The target was the pentapeptide MXKDX repeat protein from the Sinorhizobium/Ensifer group.

Target sequence: MLKTMLTAAALFVAATPPAFALSDIVCDQSNMSKLEKDVKSIKDEMKKDYANKELAMAKDALASNDSDKCKTHMSNAMKGNDPM

Starting minibinder: SPEEERLAEELFRVAERIKRKWQSLSKEEKEEFKRKMMEMAKNLPPDQKRMVRYFLVENELGIGVENFMEMAEDPPVRPLLEFFRRFAEKFLN

The two are predicted to dock like this:
């Protein structure tokens, strides 16, 4: 007796937003200082407050040598700078 | 604690559900969504209201739902879970 096996492949189509490449972000003191100046220039108070929190978390990650966490928070802070 | 970890997981799930709804909305619907959420949040304690504001900013910027919880040293998990559950029940169903 032989069982016929039917393999149903579920195809999930995910909408993929443009990827922001974390590998393009350099987590070091020089780029951190540059980002801090950009965050200070944000005019929207809610976005500025948010970006300052992300910047603080990036600075903590830099001090802890956690490069992946640092780049992630730098990327998030950069988004708060309202690039057009 | 094991209870807080479970509540945090539930919070992420409901917040993610809300974020997916927000992503499906038109520009005008997104503005109404923000107004409704801030109106519901207006009487929350300042730390909780700030966390709701961060959630909304992250939605606007396309940042993942897991991030806003990392922004507080001691995030108010249970109050936020209760708030997002109320919002989801009222406006997502």
């Amino acid at each position: 007796m032989l069982k016929t096996m039917l393999t149903a492949a579920a195809l999930f189509v995910a909408a993929t937003p443009p990827a922001f490449a974390l590998s393009d972000i350099v987590c070091d003191q020089s780029n951190m200082s540059k980002l801090e100046k950009d965050v200070k220039s944000i005019k929207d108070e809610m976005k500025k407050d948010y970006a300052n929190k992300e910047l603080a978390m990036a600075k903590d990650a830099l001090a802890s040598n956690d490069s992946d966490k640092c780049k992630t928070h730098m990327s998030n802070a950069m988004k708060g700078n309202d690039p057009m | 604690s094991p209870e807080e970890e479970r509540l945090a997981e539930e919070l992420f799930r409901v917040a993610e559900r809300i974020k997916r709804k927000w992503q499906s909305l038109s520009k005008e619907e997104k503005e109404e969504f923000k107004r409704k959420m801030m109106e519901m949040a207006k009487n929350l304690p300042p730390d909780q209201k700030r966390m709701v504001r961060y959630f909304l900013v992250e939605n606007e910027l396309g940042i993942g739902v897991e991030n806003f919880m990392e922004m507080a040293e001691d995030p108010p998990v249970r109050p936020l879970l209760e708030f997002f559950r109320r919002f989801a029940e009222k406006f997502l169903n």

All structures and binding effects here are model predictions, and experiments might show something different.

The first variant combined R50G in the binder's helix 3 with E70D in helix 4. R50 had brushed target D49, and E70 had grazed target M57 and H73. Predicted affinity relative to the starting design fell. The complex could not be placed reliably, so the start remained the incumbent. Glycine tends to loosen helices and aspartate has less reach than glutamate, so either edit may have contributed.

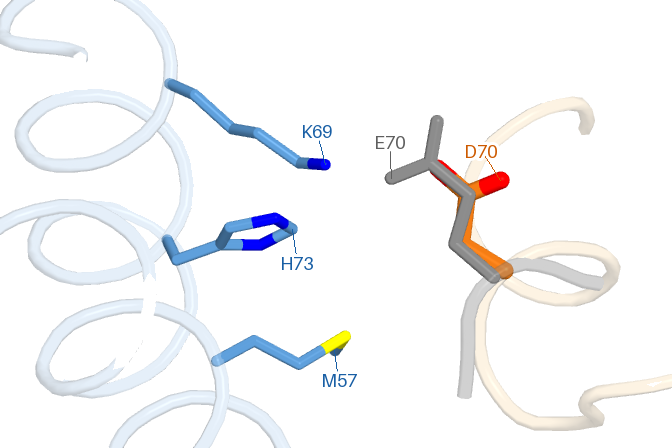
E70D is shown with target M57, K69 and H73, with the old side chain gray, the new one orange and target residues blue. The close-ups each come from a single predicted structure, whose polar contacts are dashed; the text follows the consensus of the predictions, so the two can differ.

E58Q and E60D both lay in helix 3. E58 had rested against and hydrogen-bonded to target Y50, close to the like charge of target E54, while E60 had formed a salt bridge with target K47. The pair made predicted binding stronger and became the incumbent. Q58 kept both interactions with Y50, whereas D60 only skimmed K47. Binder Y54 lost its hydrogen bond to target D49, and binder N67 lost those to target Y50 and E54. Relief of charge repulsion by the neutral glutamine may have outweighed these losses, though neither edit was tested alone.

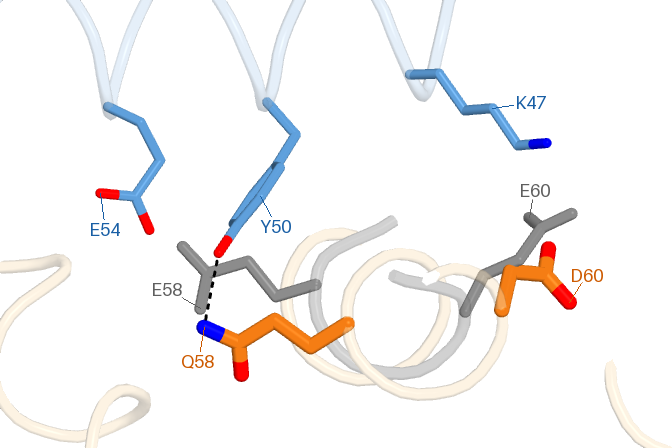
E58Q and E60D are shown with target K47, Y50 and E54.

F12K changed a helix 1 residue with no lasting target contact, and E70Q changed the glutamate grazing target M57 and H73. The takeaway was that predicted binding deteriorated sharply. No dependable arrangement of the complex emerged. Lysine may have disrupted hydrophobic packing within the binder, while glutamine removed a negative charge that could have attracted nearby target K69.

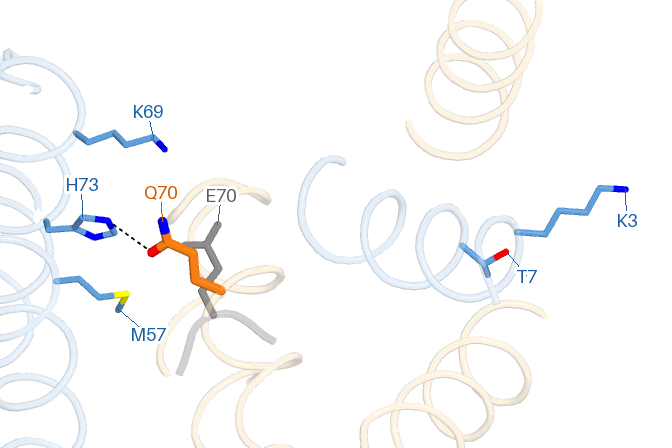
E70Q is shown with target K3, T7, M57, K69 and H73.

E5F and F12S replaced two helix 1 residues, neither in regular contact with the target. Following these edits, the complex showed impaired binding in the model. The new side chains also stayed off the target, and binder Y54 regained its hydrogen bond to target D49. The contacts did not explain the decline, although a small polar serine could have weakened the binder's own packing.

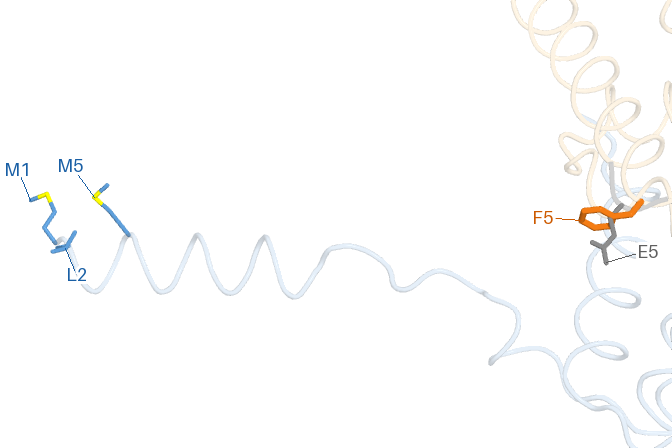
E5F is shown with target M1, L2 and M5.

E16K reversed a charge in helix 1, away from the interface. It came with M71F in helix 4, where methionine had nestled against target Y50, K53, E54 and M57. For this variant, predicted affinity fell relative to the incumbent. F71 touched the same residues, K16 stayed clear, and hydrogen bonds appeared from binder Y54 to target D49 and from binder E70 to target H73. A rigid ring may have fitted less comfortably than flexible methionine, but the contacts revealed no obvious defect.

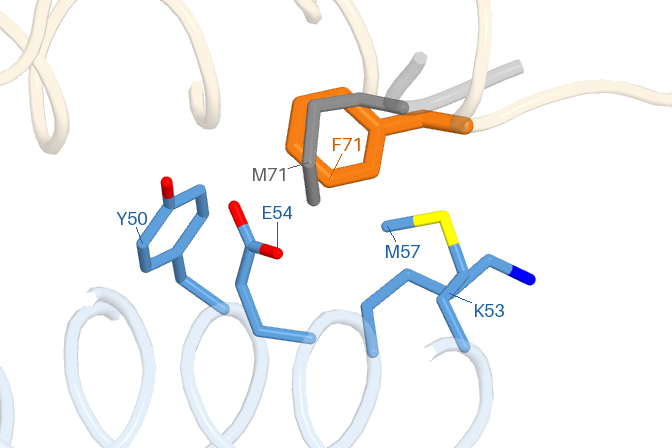
M71F is shown with target Y50, K53, E54 and M57.

A8F in helix 1 and E66L in helix 4 altered residues that had no persistent hold on the target. They made predicted binding much weaker. The binder's placement became uncertain, leaving no contacts to interpret. Both edits added hydrophobic bulk, and a ring in place of alanine could have crowded the binder's helices.

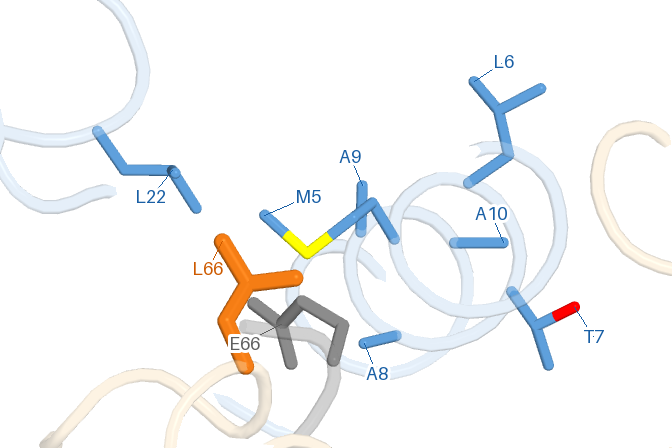
E66L is shown with target M5, L6, T7, A8, A9, A10 and L22.

P46E and Y54F both fell in helix 3. Binder P46 had made no steady target contact, while Y54 had lain against target Y50 and K53. The upshot was that predicted binding improved, and both edits were carried forward. E46 stayed off the target, and F54 touched target D49 as well as Y50 and K53. Binder R50 gained a salt bridge with target D49, and binder N67 recovered its hydrogen bond to target E54. The ring evidently packed well without its hydroxyl, whose removal may have left D49 more accessible to arginine. Replacing proline could also have altered the start of the helix, so the credit remained shared.

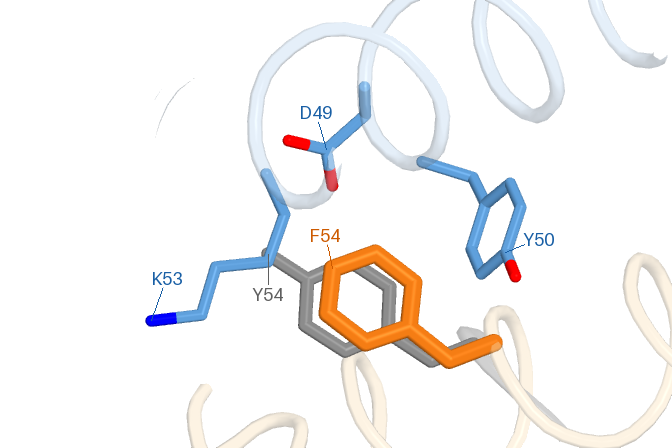
Y54F is shown with target D49, Y50 and K53.

Q58H was paired with M71F. Q58 had both leaned on and hydrogen-bonded to target Y50, and M71 had covered target Y50, K53, E54 and M57. With these edits, the modelled complex showed severely impaired binding. It had no trustworthy geometry. M71F had earlier allowed a defined complex, which cast suspicion on histidine or on crowding by two new rings around Y50, although the incumbent had also changed since then.

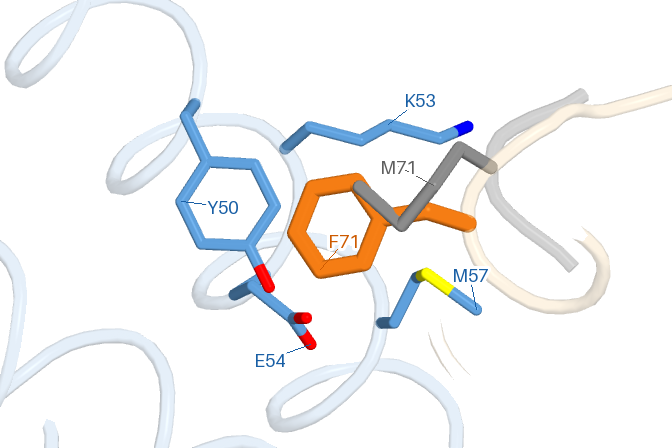
M71F is shown with target Y50, K53, E54 and M57, with the variant overlaid on the incumbent's pose.

E5K changed a noncontacting helix 1 residue, and I63A changed the loop isoleucine that sat against target Y50, N76 and K79. Predicted affinity for this variant fell steeply relative to the incumbent. The model could not settle on a bound position. Alanine probably left a gap where the branched side chain had met the tyrosine ring and the lysine's hydrocarbon stem, though the charge reversal may also have mattered.

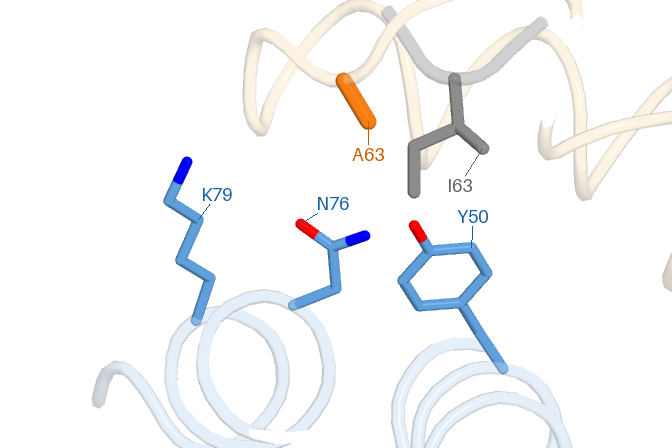
I63A is shown with target Y50, N76 and K79.

E5V, again off the interface, accompanied N67F in helix 4, where asparagine had hydrogen-bonded to target E54. These edits made computed binding far weaker. How the chains met was left unresolved. Phenylalanine cannot donate that hydrogen bond, and a large nonpolar ring beside a carboxylate was a plausible mismatch. The valine's contribution could not be separated.

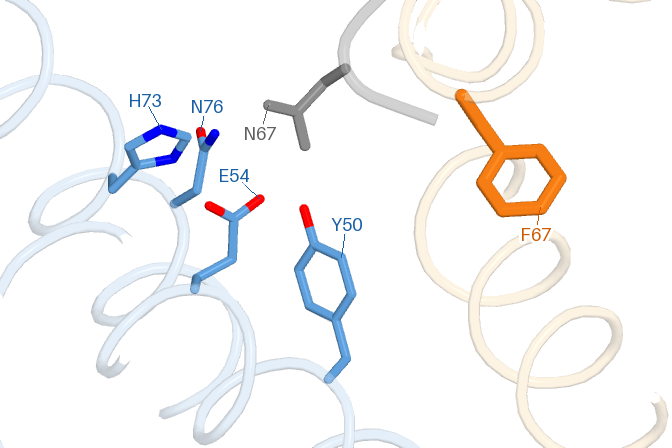
N67F is shown with target Y50, E54, H73 and N76, with the variant overlaid on the incumbent's pose.

L61P replaced the helix 3 leucine touching target Y50 and K79, while M71F again replaced the methionine against target Y50, K53, E54 and M57. The takeaway was a large deterioration in predicted binding. No credible docking was obtained. Proline lacks the backbone NH that a helix uses for hydrogen bonding, so it may have distorted the end of helix 3 while also removing leucine's hydrophobic surface.

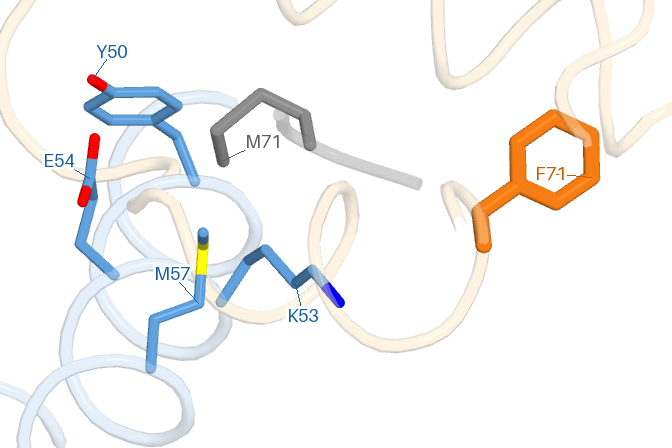
M71F is shown with target Y50, K53, E54 and M57, with the variant superposed on the incumbent's pose.

E5A, at a position without steady target contact, came with Q58L, at the glutamine that lay on and hydrogen-bonded to target Y50. Following these edits, the complex showed greatly impaired binding in the prediction. Its arrangement was uncertain. Leucine could offer packing but no side-chain hydrogen bond. Together with the histidine variant, this suggested that position 58 needed both polarity and suitable reach, although each replacement had a companion edit.

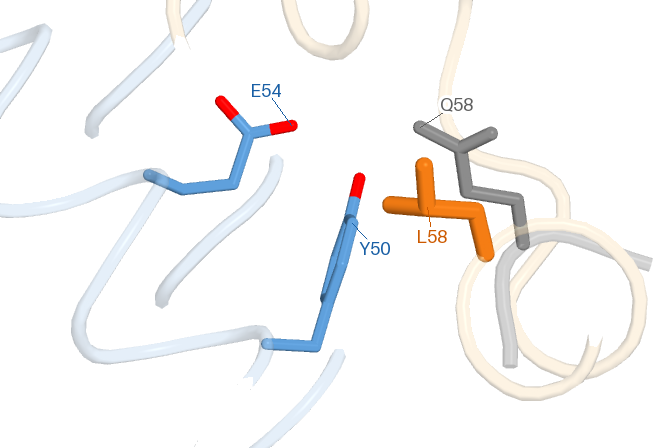
Q58L is shown with target Y50 and E54, with the variant overlaid on the incumbent's pose.

I63Y and M71L changed residues that shared target Y50. I63 had also touched target N76 and K79, and M71 had touched target K53, E54 and M57. For this variant, expected affinity dropped far below the incumbent's. The binder found no well-defined seat. Tyrosine may have been too large where alanine had seemed too small, and branched leucine may not have followed the surface as methionine did.

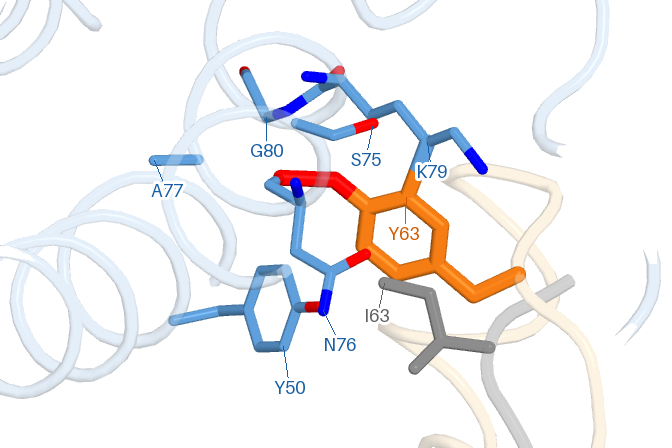
I63Y is shown with target Y50, S75, N76, A77, K79 and G80.

E16D shortened a helix 1 residue that did not engage the target, and L61Q replaced the leucine against target Y50 and K79. The pair made predicted binding much weaker. The binder shifted, Q61 kept K79 but lost Y50, and binder N67 lost its hydrogen bond to target E54. D16 remained out of contact. The likeliest reading was that a polar amide substituted poorly for leucine against the aromatic ring.

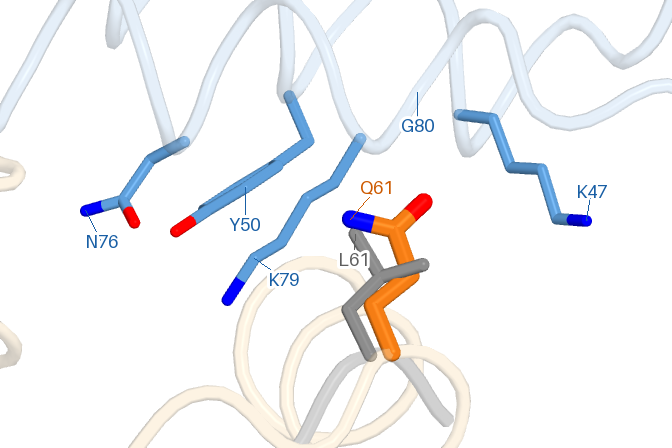
L61Q is shown with target K47, Y50, N76, K79 and G80.

N67K and M71N sat one turn apart on helix 4. N67 had hydrogen-bonded to target E54, and M71 had spanned target Y50, K53, E54 and M57. The upshot was that modelled binding deteriorated greatly. No reliable interface could be read. Lysine might seem a natural partner for E54, but it may have been too long for this spot, while asparagine at 71 gave up most of methionine's nonpolar surface.

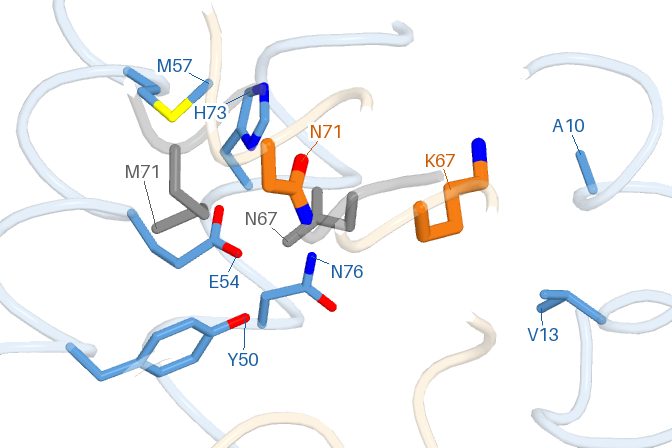
M71N and N67K are shown with target A10, V13, Y50, E54, M57, H73 and N76, with the variant overlaid on the incumbent's pose.

F12L changed a helix 1 residue outside the interface, and R53Q changed the helix 3 arginine resting on target M46. After these edits, the complex showed impaired predicted binding. Q53 still touched M46 and L12 stayed off the target, but the binder moved. The contacts gave no clear cause. Either smaller side chain may have altered the fit, within the binder or against M46.

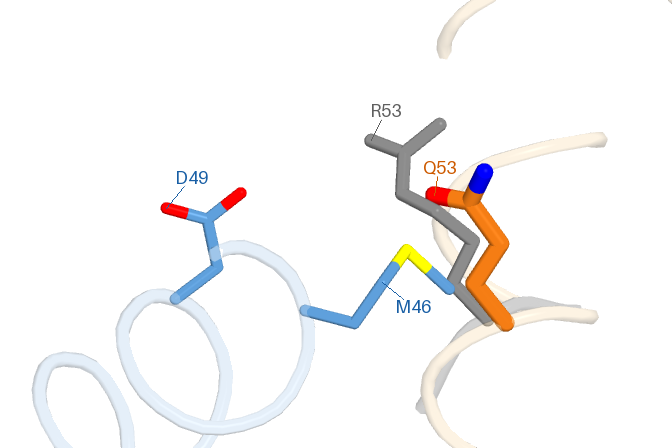
R53Q is shown with target M46 and D49.

E5D and F12K returned to two helix 1 positions without stable target contacts. This variant's predicted affinity fell far below that of the incumbent. The bound orientation could not be established. F12K had now twice accompanied a large loss, whereas the serine and leucine variants had declined less. That pattern was consistent with F12 supporting the fold and a charge being especially disruptive there, though it was not proof.

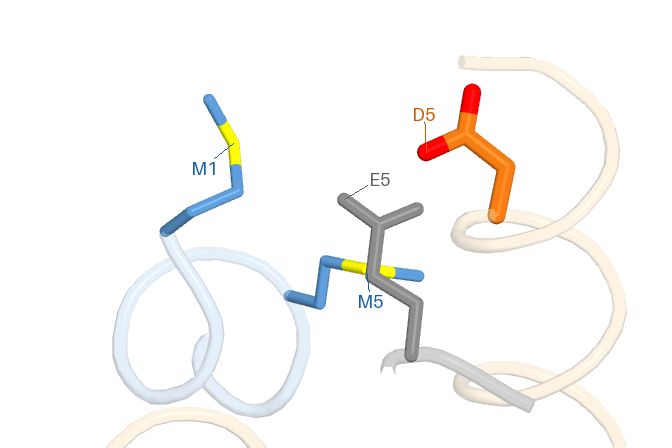
E5D is shown with target M1 and M5, with the variant overlaid on the incumbent's pose.

E4D altered a noncontacting residue in helix 1, and L56K altered a helix 3 leucine that only brushed target M46. They made computed binding far weaker. The model gave no convincing placement. So slight a contact hardly explained the loss, but leucine may also have braced the binder's core, where a charge would be costly.

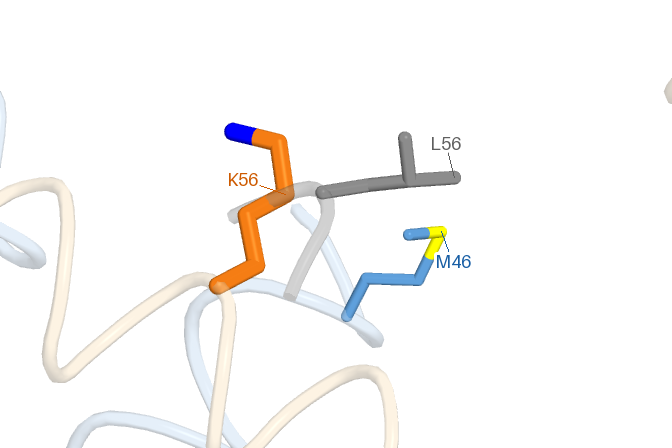
L56K is shown with target M46, with the variant overlaid on the incumbent's pose.

K30R in helix 2 was combined with D60E, which restored the starting residue in helix 3. Neither K30 nor D60 had a steady target contact in the incumbent. The takeaway was that predicted binding improved, and both edits were kept. R30 stayed off the target, and E60 only grazed target K47. The binder shifted, and its V57 lost contact with K47. Meanwhile, binder N67 gained a hydrogen bond to target N76, and binder E70 gained a salt bridge with target K69 and a hydrogen bond to target H73. The benefit probably came indirectly, through better seating of helix 4.

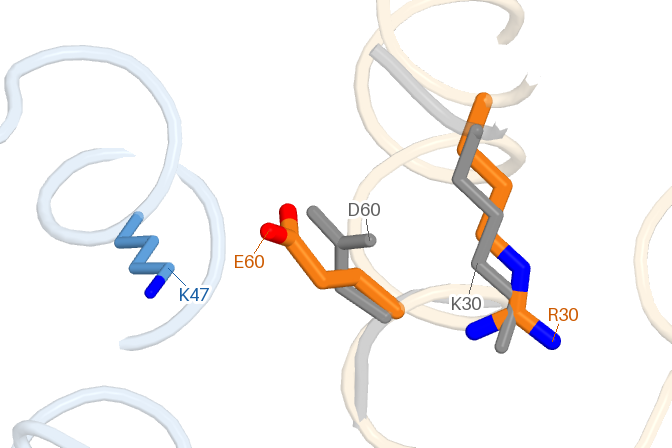
D60E and K30R are shown with target K47.

That variant was the best overall. It differed from the start by K30R, P46E, Y54F and E58Q, had a confidently modelled interface, and was predicted to bind far better.

Final sequence: SPEEERLAEELFRVAERIKRKWQSLSKEEREEFKRKMMEMAKNLPEDQKRMVRFFLVQNELGIGVENFMEMAEDPPVRPLLEFFRRFAEKFLN

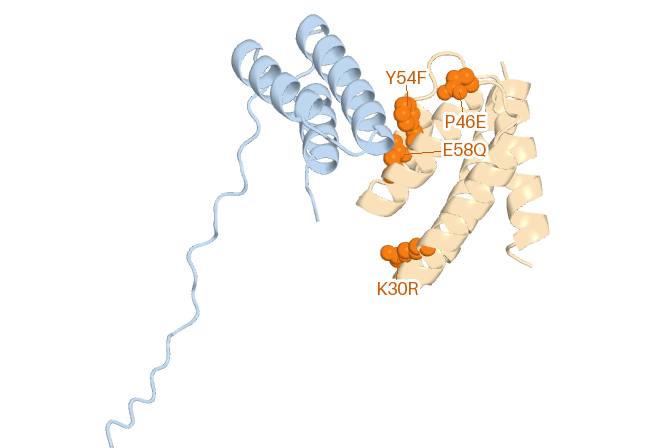
The whole final complex is shown with the target pale blue, the binder pale orange and the side chains that differ from the start as orange spheres.

The predictions favored a binder that enclosed target Y50 with closely fitted, mostly hydrophobic side chains: F54, V57 and L61 from helix 3, I63 from the loop and M71 from helix 4. Binder L61 and I63 also met target K79, M71 reached target M57, and R53 and V57 covered target M46. Neutral amides suited the positions near acidic target E54. Binder Q58 hydrogen-bonded to target Y50 without bringing a like charge, and binder N67 bonded to target Y50, E54 and N76. Complementary charges completed the edge, with binder R50 meeting target D49, binder E70 meeting target K69 and H73, and binder E73 meeting target K53. A salt bridge from position 60 to target K47 appeared dispensable.

Because edits always came in pairs, the cautions for single binder positions were inferences. The predictions disfavored proline or a polar residue at 61, a much smaller or larger residue at 63, histidine or leucine at 58, a ring or long charged chain at 67, and each replacement tried for R50, E70 and M71. They also favored leaving F12 and L56 hydrophobic, probably to support the helices that presented the binding surface.